Researcher: A loop tryptophan, next to a second tryptophan, stands out at this site on ZnuC, the ATP-binding protein of an actinomycete zinc ABC transporter. Our binder is a nanobody, and both chains are numbered sequentially.

Target: MTSSETPVLGLSGAAFGYDGNPVVSGVDLTVSRGEVVAVLGPNGSGKTTLVTGLLGLSEHLGGQVEILGTPLARLTDRTRLGYVPQRHTLGGGVRSTVSEVVATGLLASRPWWRPAGHTDRAAVERALDAVGLADRARFDVATLSGGQQRRVLIARALVAGPEVIVMDEPTAGVDRASQGVLAGVLQRLGRGGTTMLVVTHELAALRGVVDRIVEIDTGHVTFDGTPQAYADHQGEQARSVGRGAA

Starting nanobody: QVQLVESVGGLVQPGDSLRLSCAASGPTSGIVTVAWFRQVPGKEREFVSHISLLGSTNYADSVEGRFTISRDSAKRTVYLQMNTLAPEDTAAYYCAALVLRGGYYYNFNEYNSWGQGTLVTVSS

Here is the predicted structure of the unmutated complex.
């Protein structure tokens, strides 16, 4: 299996945690090229530990985890996996332009001591255009709104051309109008073929964006299906619990 | 960890020029930006200049037009060319870097690698 048939992300019985203690376990998840998958769950469900496990920041305690068929433990090219964190500090004590922040996504393949070339600058420009910030390239990143700063981090994750982008709560703490702009950006990226895994505790801002919903509760997968199937699933649960008809 | 070593400073006359260098060693691939700061004893450390990953430069108002920051990629060295020096430029000059370390990068809040500093004295 070499082309589009190999999953971009393949987890089989995967477990992650800290100090040998699993927080999330038995995770079966396959993400296909071009798929936009929401990983949904309440705070404390294990969804953040899943993200940090994929990034190598928490312990891989069991099962199989592969990126394009390469086991995570053997993955040497970190630019194949992009990451958009929930928390960030942009525009603190180190003054940086939007372009400069986005360019840091190239550090693994383009160290600081190598002169920046036309190709590097073009990649930054394309990434900024993809998130609707091309006209802000030379701005001090500290002058941007929180929603715009989130889009800068998405551009940073895109710039090296990763196989999959993992996003941790991309809409959290972003005002309603900015959430709409962000959802439009994510929808455009998905239609353009970008593979995305979006971890969130709420789905509202991402409706119409995602192809598939995976729900995690109490450290294990409790649902995996289409948004329509999820809506049906929630309707069934609400009727059986909240109605008192039983 | 990244190590930064400044060249020897010196004693100069008003109007003179001096070039400082900052040699970087260790795991330098994570460097995002390199800056010069200066400090007069008893005062707060003051930003002088920086050069970014893409080569963009910025200067404090007090030195713009007189100081130039540059880098030599082959030597892994950043330079500060200081022209038209005045007694007000007397300070300890420090090289600093923002180094993004480890897996995924979260924080552009502060310079996190610093040289030991070098004294520049412009006689009054």
């Amino acid at each position: 299996m070499t082309s589009s048939e190999t999953p971009v992300l393949g987890l089989s019985g995967a477990a992650f945690g800290y100090d040998g203690n699993p927080v999330v376990s038995g995770v079966d998840l396959t993400v296909s090229r071009g798929e936009v998958v929401a990983v949904l769950g309440p705070n404390g469900s294990g969804k953040t530990t899943l993200v940090t496990g994929l990034l190598g920041l928490s312990e891989h305690l069991g099962g199989q985890v592969e990126i394009l068929g390469t086991p995570l433990a053997r993955l040497t090219d970190r630019t194949r996996l992009g990451y958009v964190p929930q928390r960030h500090t942009l525009g603190g004590g180190v003054r940086s332009t939007v372009s400069e922040v986005v360019a840091t996504g190239l550090l693994a393949s383009r160290p600081w001591w190598r002169p920046a070339g036309h190709t590097d600058r073009a990649a930054v420009e394309r990434a900024l255009d993809a998130v609707g910030l091309a006209d802000r390239a030379r701005f001090d990143v500290a002058t941007l709104s929180g929603g715009q700063q989130r889009r800068v981090l998405i551009a940073r994750a895109l710039v090296a051309g990763p196989e999959v982008i993992v996003m941790d709560e991309p809409t959290a703490g972003v005002d309603r109008a900015s959430q709409g702009v962000l959802a439009g950006v994510l929808q455009r990226l998905g239609r353009g073929g970008t593979t995305m895994l979006v971890v969130t505790h709420e789905l509202a801002a991402l409706r119409g964006v995602v192809d598939r919903i995976v729900e995690i509760d109490t450290g294990h997968v409790t649902f995996d299906g289409t948004p329509q199937a999820y809506a049906d699933h929630q309707g069934e649960q609400a009727r059986s619990v909240g109605r008192g008809a039983a | 960890q990244v190590q930064l070593v400044e060249s020897v400073g010196g004693l100069v006359q008003p109007g003179d020029s001096l070039r400082l260098s900052c040699a970087a060693s260790g795991p330098t691939s994570g460097i995002v930006t390199v800056a010069w700061f200066r400090q007069v004893p008893g005062k707060e450390r003051e930003f002088v200049s920086h050069i970014s990953l893409l080569g963009s430069t910025n200067y404090a108002d007090s030195v713009e037009g007189r100081f130039t920051i540059s880098r030599d990629s082959a030597k892994r060295t950043v330079y500060l060319q200081m022209n038209t020096l005045a007694p007000e430029d007397t300070a300890a000059y420090y090289c600093a870097a923002l180094v993004l370390r480890g897996g995924y990068y979260y924080n552009f809040n502060e310079y996190n690698s610093w040289g030991q500093g070098t004294l520049v004295t412009v006689s009054s």

Modeller: All structures and binding outcomes here are computed, not measured. That tryptophan is the target's W112, surrounded by the nanobody's I31, V34, I51, L53 and R71. Each mutant is compared with the template, the best design so far.

Researcher: Do S52D and Y104R cost us anything in binding?

Modeller: Yes, the predicted loss is large, with no reliable pose. S52 in CDR2 lies against the target's E100, which could repel an aspartate. Y104 in CDR3 covers the target's L55, L81 and Y83, a hydrophobic patch probably ill suited to arginine.

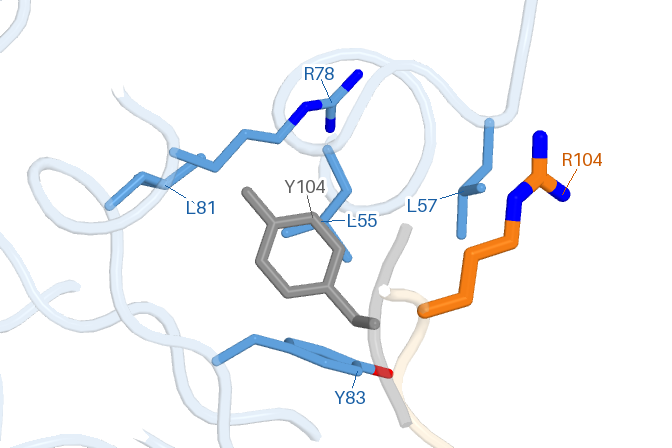
Y104R near the target's L55, L81 and Y83, with the old side chain gray, the new one orange and target residues blue. In every panel, a dashed line is a polar contact in that particular model; the description keeps to bonds found in a majority of the models.

Researcher: If H50W and E110V were made, would binding suffer?

Modeller: Yes, severely, by prediction. H50 in CDR2 only grazes the target's R95, and E110 in CDR3 its V94. Tryptophan may be too bulky, but the mutant has no dependable pose to explain the loss.

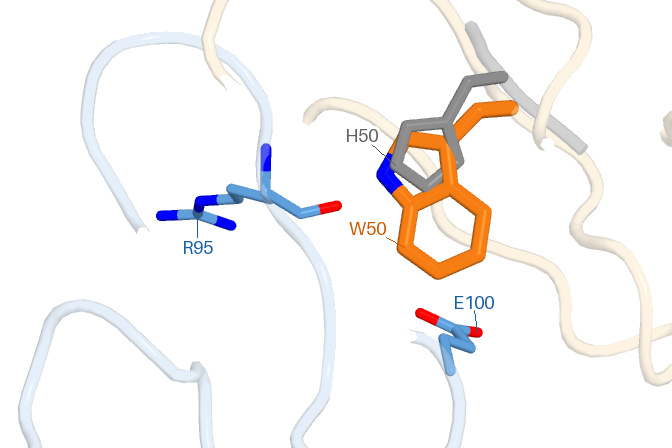
H50W near the target's R95 and E100.

Researcher: Is it correct that the S29F, V34I mutant outperforms the template?

Modeller: No, it is predicted to underperform badly. Both sit in CDR1, where S29 brushes the target's L107, P111 and W112, and V34 rests against W112. Larger side chains might crowd that loop, though the mutant's placement is too uncertain to tell.

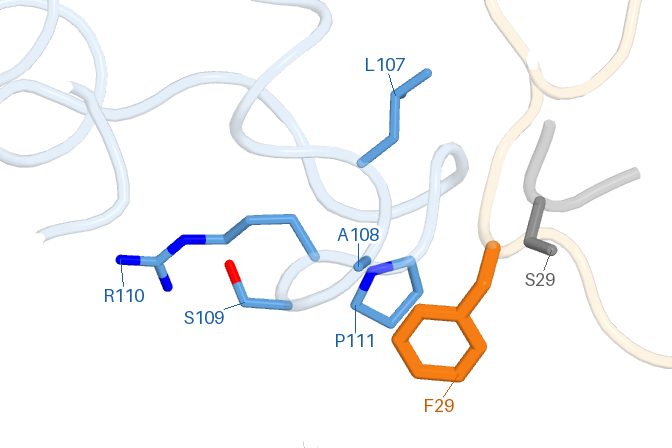
S29F near the target's L107, R110 and P111.

Researcher: Do V34M and L53F push affinity up or down?

Modeller: Down, in the prediction. M34 extends to the target's W113, while F53 in CDR2 adds T104 and R110 to leucine's partners A103, L107 and W112. However, the nanobody's L54 loses its backbone hydrogen bond to the target's R121, so the added bulk may shift CDR2.

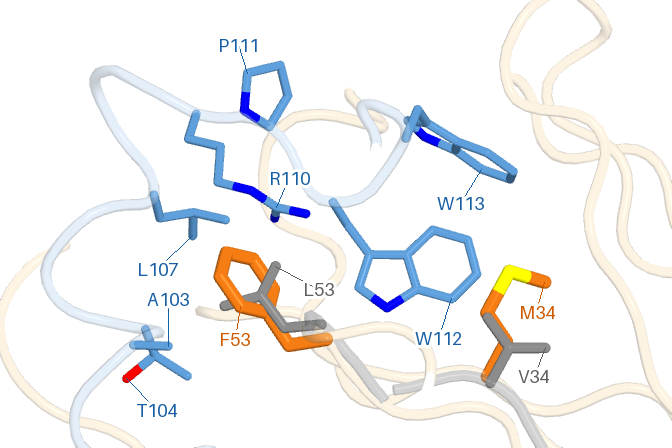
L53F and V34M near the target's A103, L107, W112 and W113.

Researcher: How would you describe the impact of T33R and N109D?

Modeller: Positive, the predictions say, so this becomes the template. T33 in CDR1 hardly reaches the target, whereas R33 forms a salt bridge with its E100 and hydrogen bonds to S96 and the R95 backbone. In CDR3, D109 gives up asparagine's contacts with the target's T89 and G93. Arginine is the likelier source of the gain, though neither mutation appears alone.

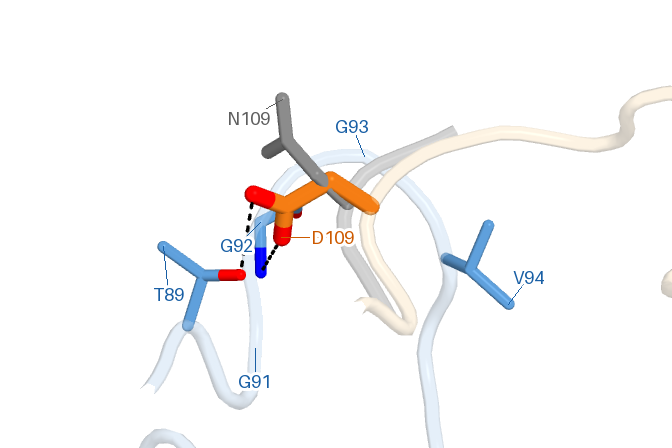
N109D near the target's T89, G93 and V94.

Researcher: Do N58R and G103D cost us any binding?

Modeller: No, predicted binding improves, and both are carried forward. Neither original residue has a stable target contact. D103 in CDR3 now forms a salt bridge with the target's R78, and R58 in CDR2 lies against the target's R95 despite their like charges. The bridge may outweigh that repulsion.

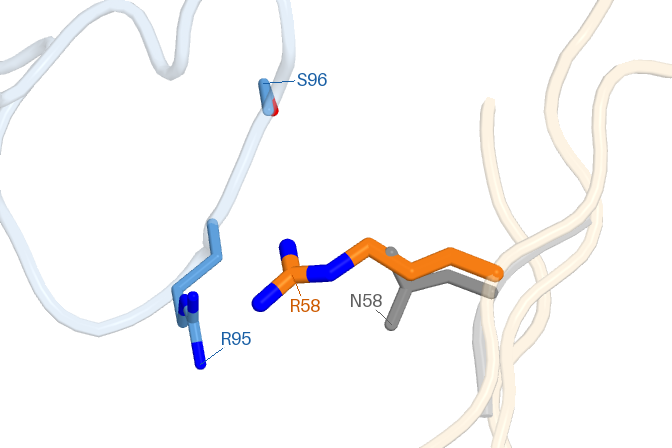
N58R near the target's R95 and S96.

Researcher: Would binding suffer with R101E and F108L, both in CDR3?

Modeller: No, it is expected to hold about steady, and the template stays. Position 101 has no lasting target contact either way. F108 touches the target's L90, V101 and T104 and shares a backbone hydrogen bond with T89. Leucine keeps only V101, so the full ring seems dispensable.

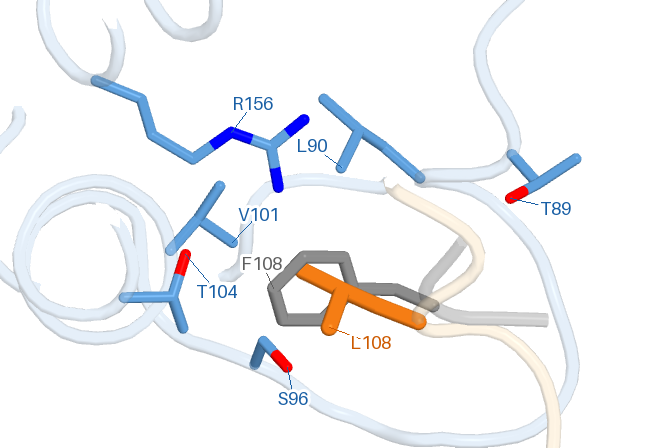
F108L near the target's T89, L90, V101 and T104.

Researcher: Is it correct that L54Y with D103N beats the template?

Modeller: No, its predicted binding is far weaker, with no trustworthy pose. L54 nestles against the target's A103, A116 and D120, where tyrosine may not fit, and asparagine cannot keep the salt bridge to the target's R78. Either could be responsible.

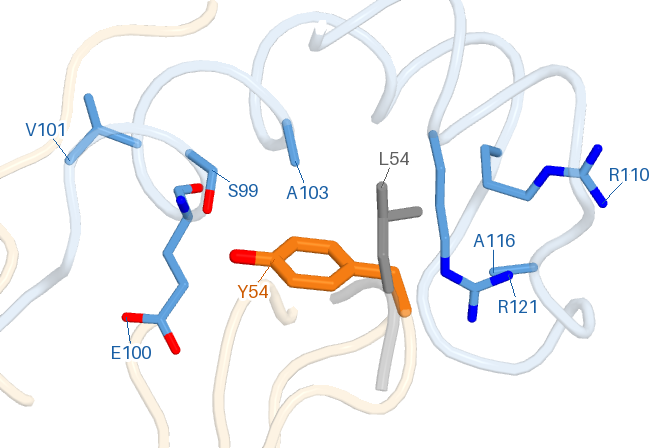
L54Y laid onto the earlier design's pose, near the target's A103, A116 and R121.

Researcher: I'd welcome your opinion on which way L53I and F108A move affinity.

Modeller: Sharply down, as modelled. I53 still meets the target's L107 and W112 and adds A103, but A108 retains none of phenylalanine's contacts. Alanine probably leaves that hydrophobic surface uncovered, although isoleucine's branching may also matter.

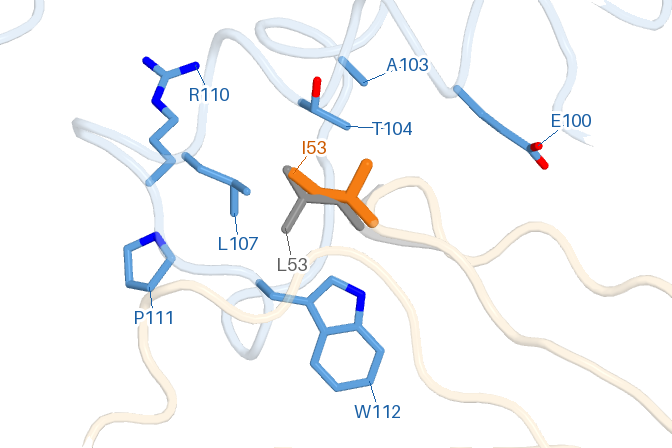
L53I near the target's A103, L107 and W112.

Researcher: What is the impact of R33K with F108L?

Modeller: Most likely positive, and the computed gain makes this the template. K33 preserves arginine's bonds to the target's R95, S96 and E100 and adds contact with V94. L108 now touches just the target's L90. Since F108L was part of a neutral mutant earlier, lysine plausibly helps, but R101E clouds that comparison.

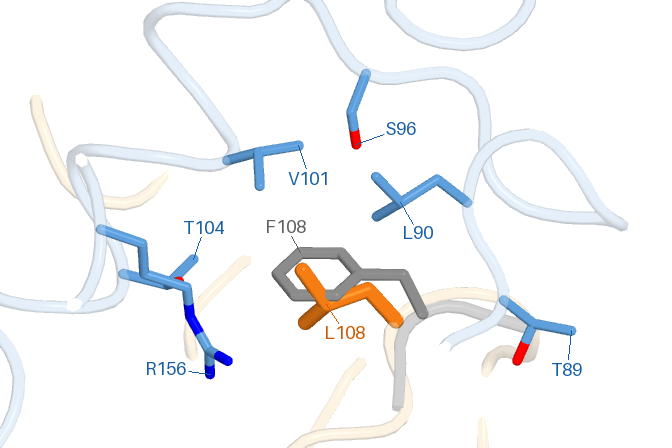
F108L near the target's L90, V101 and T104.

Researcher: Do we lose anything with S29R and L53P?

Modeller: Yes, a great deal of predicted binding, and no convincing pose emerges. Arginine replaces a small serine at the edge of the target's tryptophan loop. Proline removes leucine's reach toward the target's L107 and W112 and may distort CDR2.

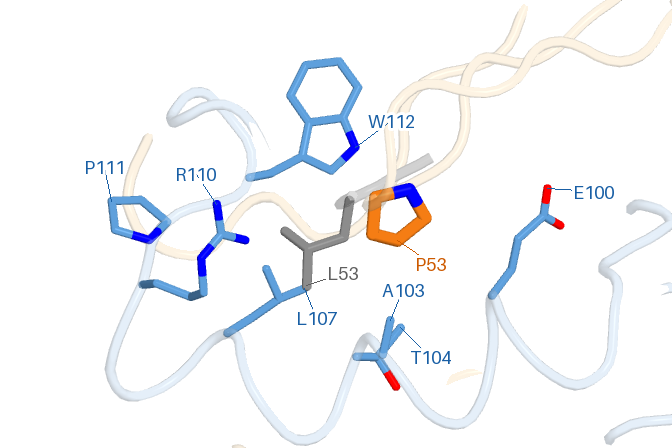
L53P near the target's A103, L107 and W112.

Researcher: If I51V and R58D were made, would binding suffer?

Modeller: No, it is predicted to stay roughly level, so the template stands. V51 in CDR2 keeps isoleucine's contact with the target's W112. D58 turns a like-charge pairing with the target's R95 into a salt bridge, and the contacts don't explain why that brings no net gain.

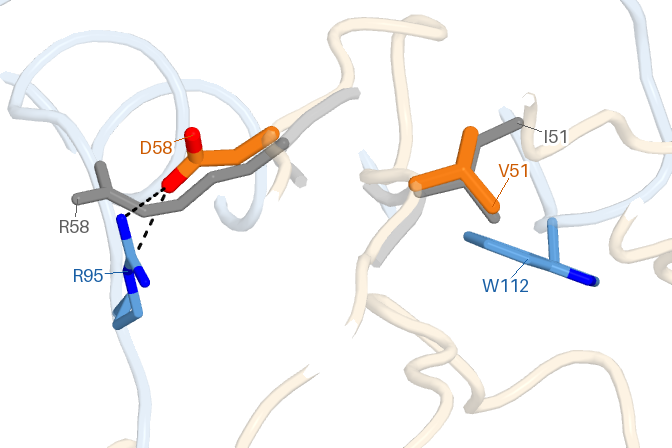
R58D and I51V near the target's R95 and W112.

Researcher: Is it fair to say L53I with L54S outperforms the template?

Modeller: No, it falls far short in the prediction and has no settled pose. Serine gives up the hydrophobic bulk that L54 lays against the target's A103, R110, A116 and D120. Isoleucine may also suit the space by the target's L107 and W112 less well.

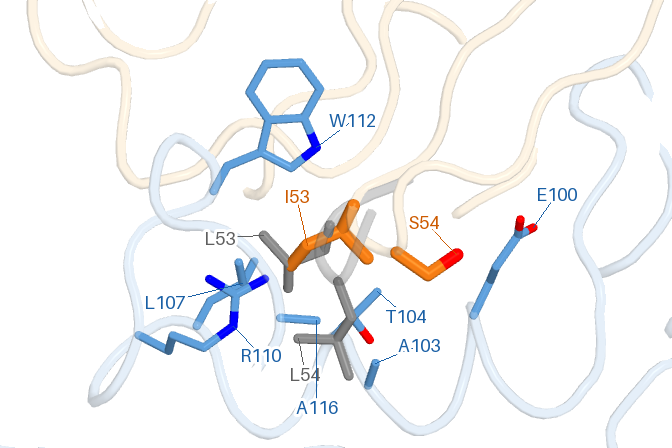
L53I and L54S near the target's A103, L107, W112 and A116.

Researcher: Do L53F and L108F send affinity up or down?

Modeller: Down, computationally, so neither is kept. F108 regains the target's T89, V101 and T104, and F53 adds A103 and L106. Yet the nanobody's H50 loses its hydrogen bond to the target's E100, and framework R71 its bond to the W112 backbone. As with the earlier F53 mutant, the ring may displace its neighbours.

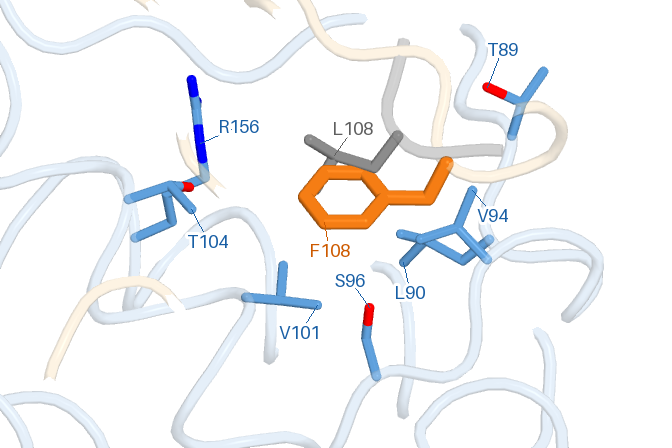
L108F near the target's T89, L90, V101 and T104.

Researcher: Which design comes out best, and what does this target want?

Modeller: The best carries T33K, N58R, G103D, F108L and N109D. It is predicted to bind far better than the start, with a confidently modelled interface.

Final nanobody: QVQLVESVGGLVQPGDSLRLSCAASGPTSGIVKVAWFRQVPGKEREFVSHISLLGSTRYADSVEGRFTISRDSAKRTVYLQMNTLAPEDTAAYYCAALVLRGDYYYNLDEYNSWGQGTLVTVSS

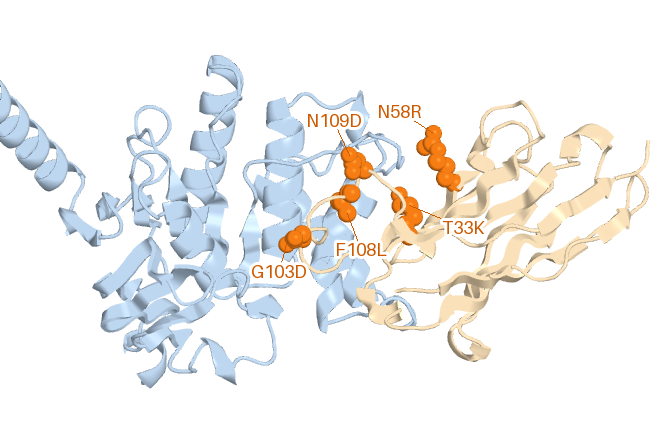
The final complex, with the target pale blue, the nanobody pale orange and side chains that differ from the start as orange spheres.

Modeller: The predictions favor a snug, largely aliphatic cradle for the target's W112, built from the nanobody's I31, V34, I51 and L53, with T28 and framework R71, S73 and R76 meeting the target's W113. They favor leucines at 53 and 54, and a long positive side chain at 33 facing the target's E100. In CDR3 they favor leucine or phenylalanine at 108 and tyrosines near the target's Y83. D103 accompanies a gain, though its bridge to the target's R78 is absent from the final model, and position 58 appears to accept either charge.

Because the mutations come in pairs, the cautions are inferences. The predictions argue against replacing either CDR2 leucine, adding bulk at 29, 34 or 50, putting an acid at 52 or arginine at 104, and shrinking 108 to alanine.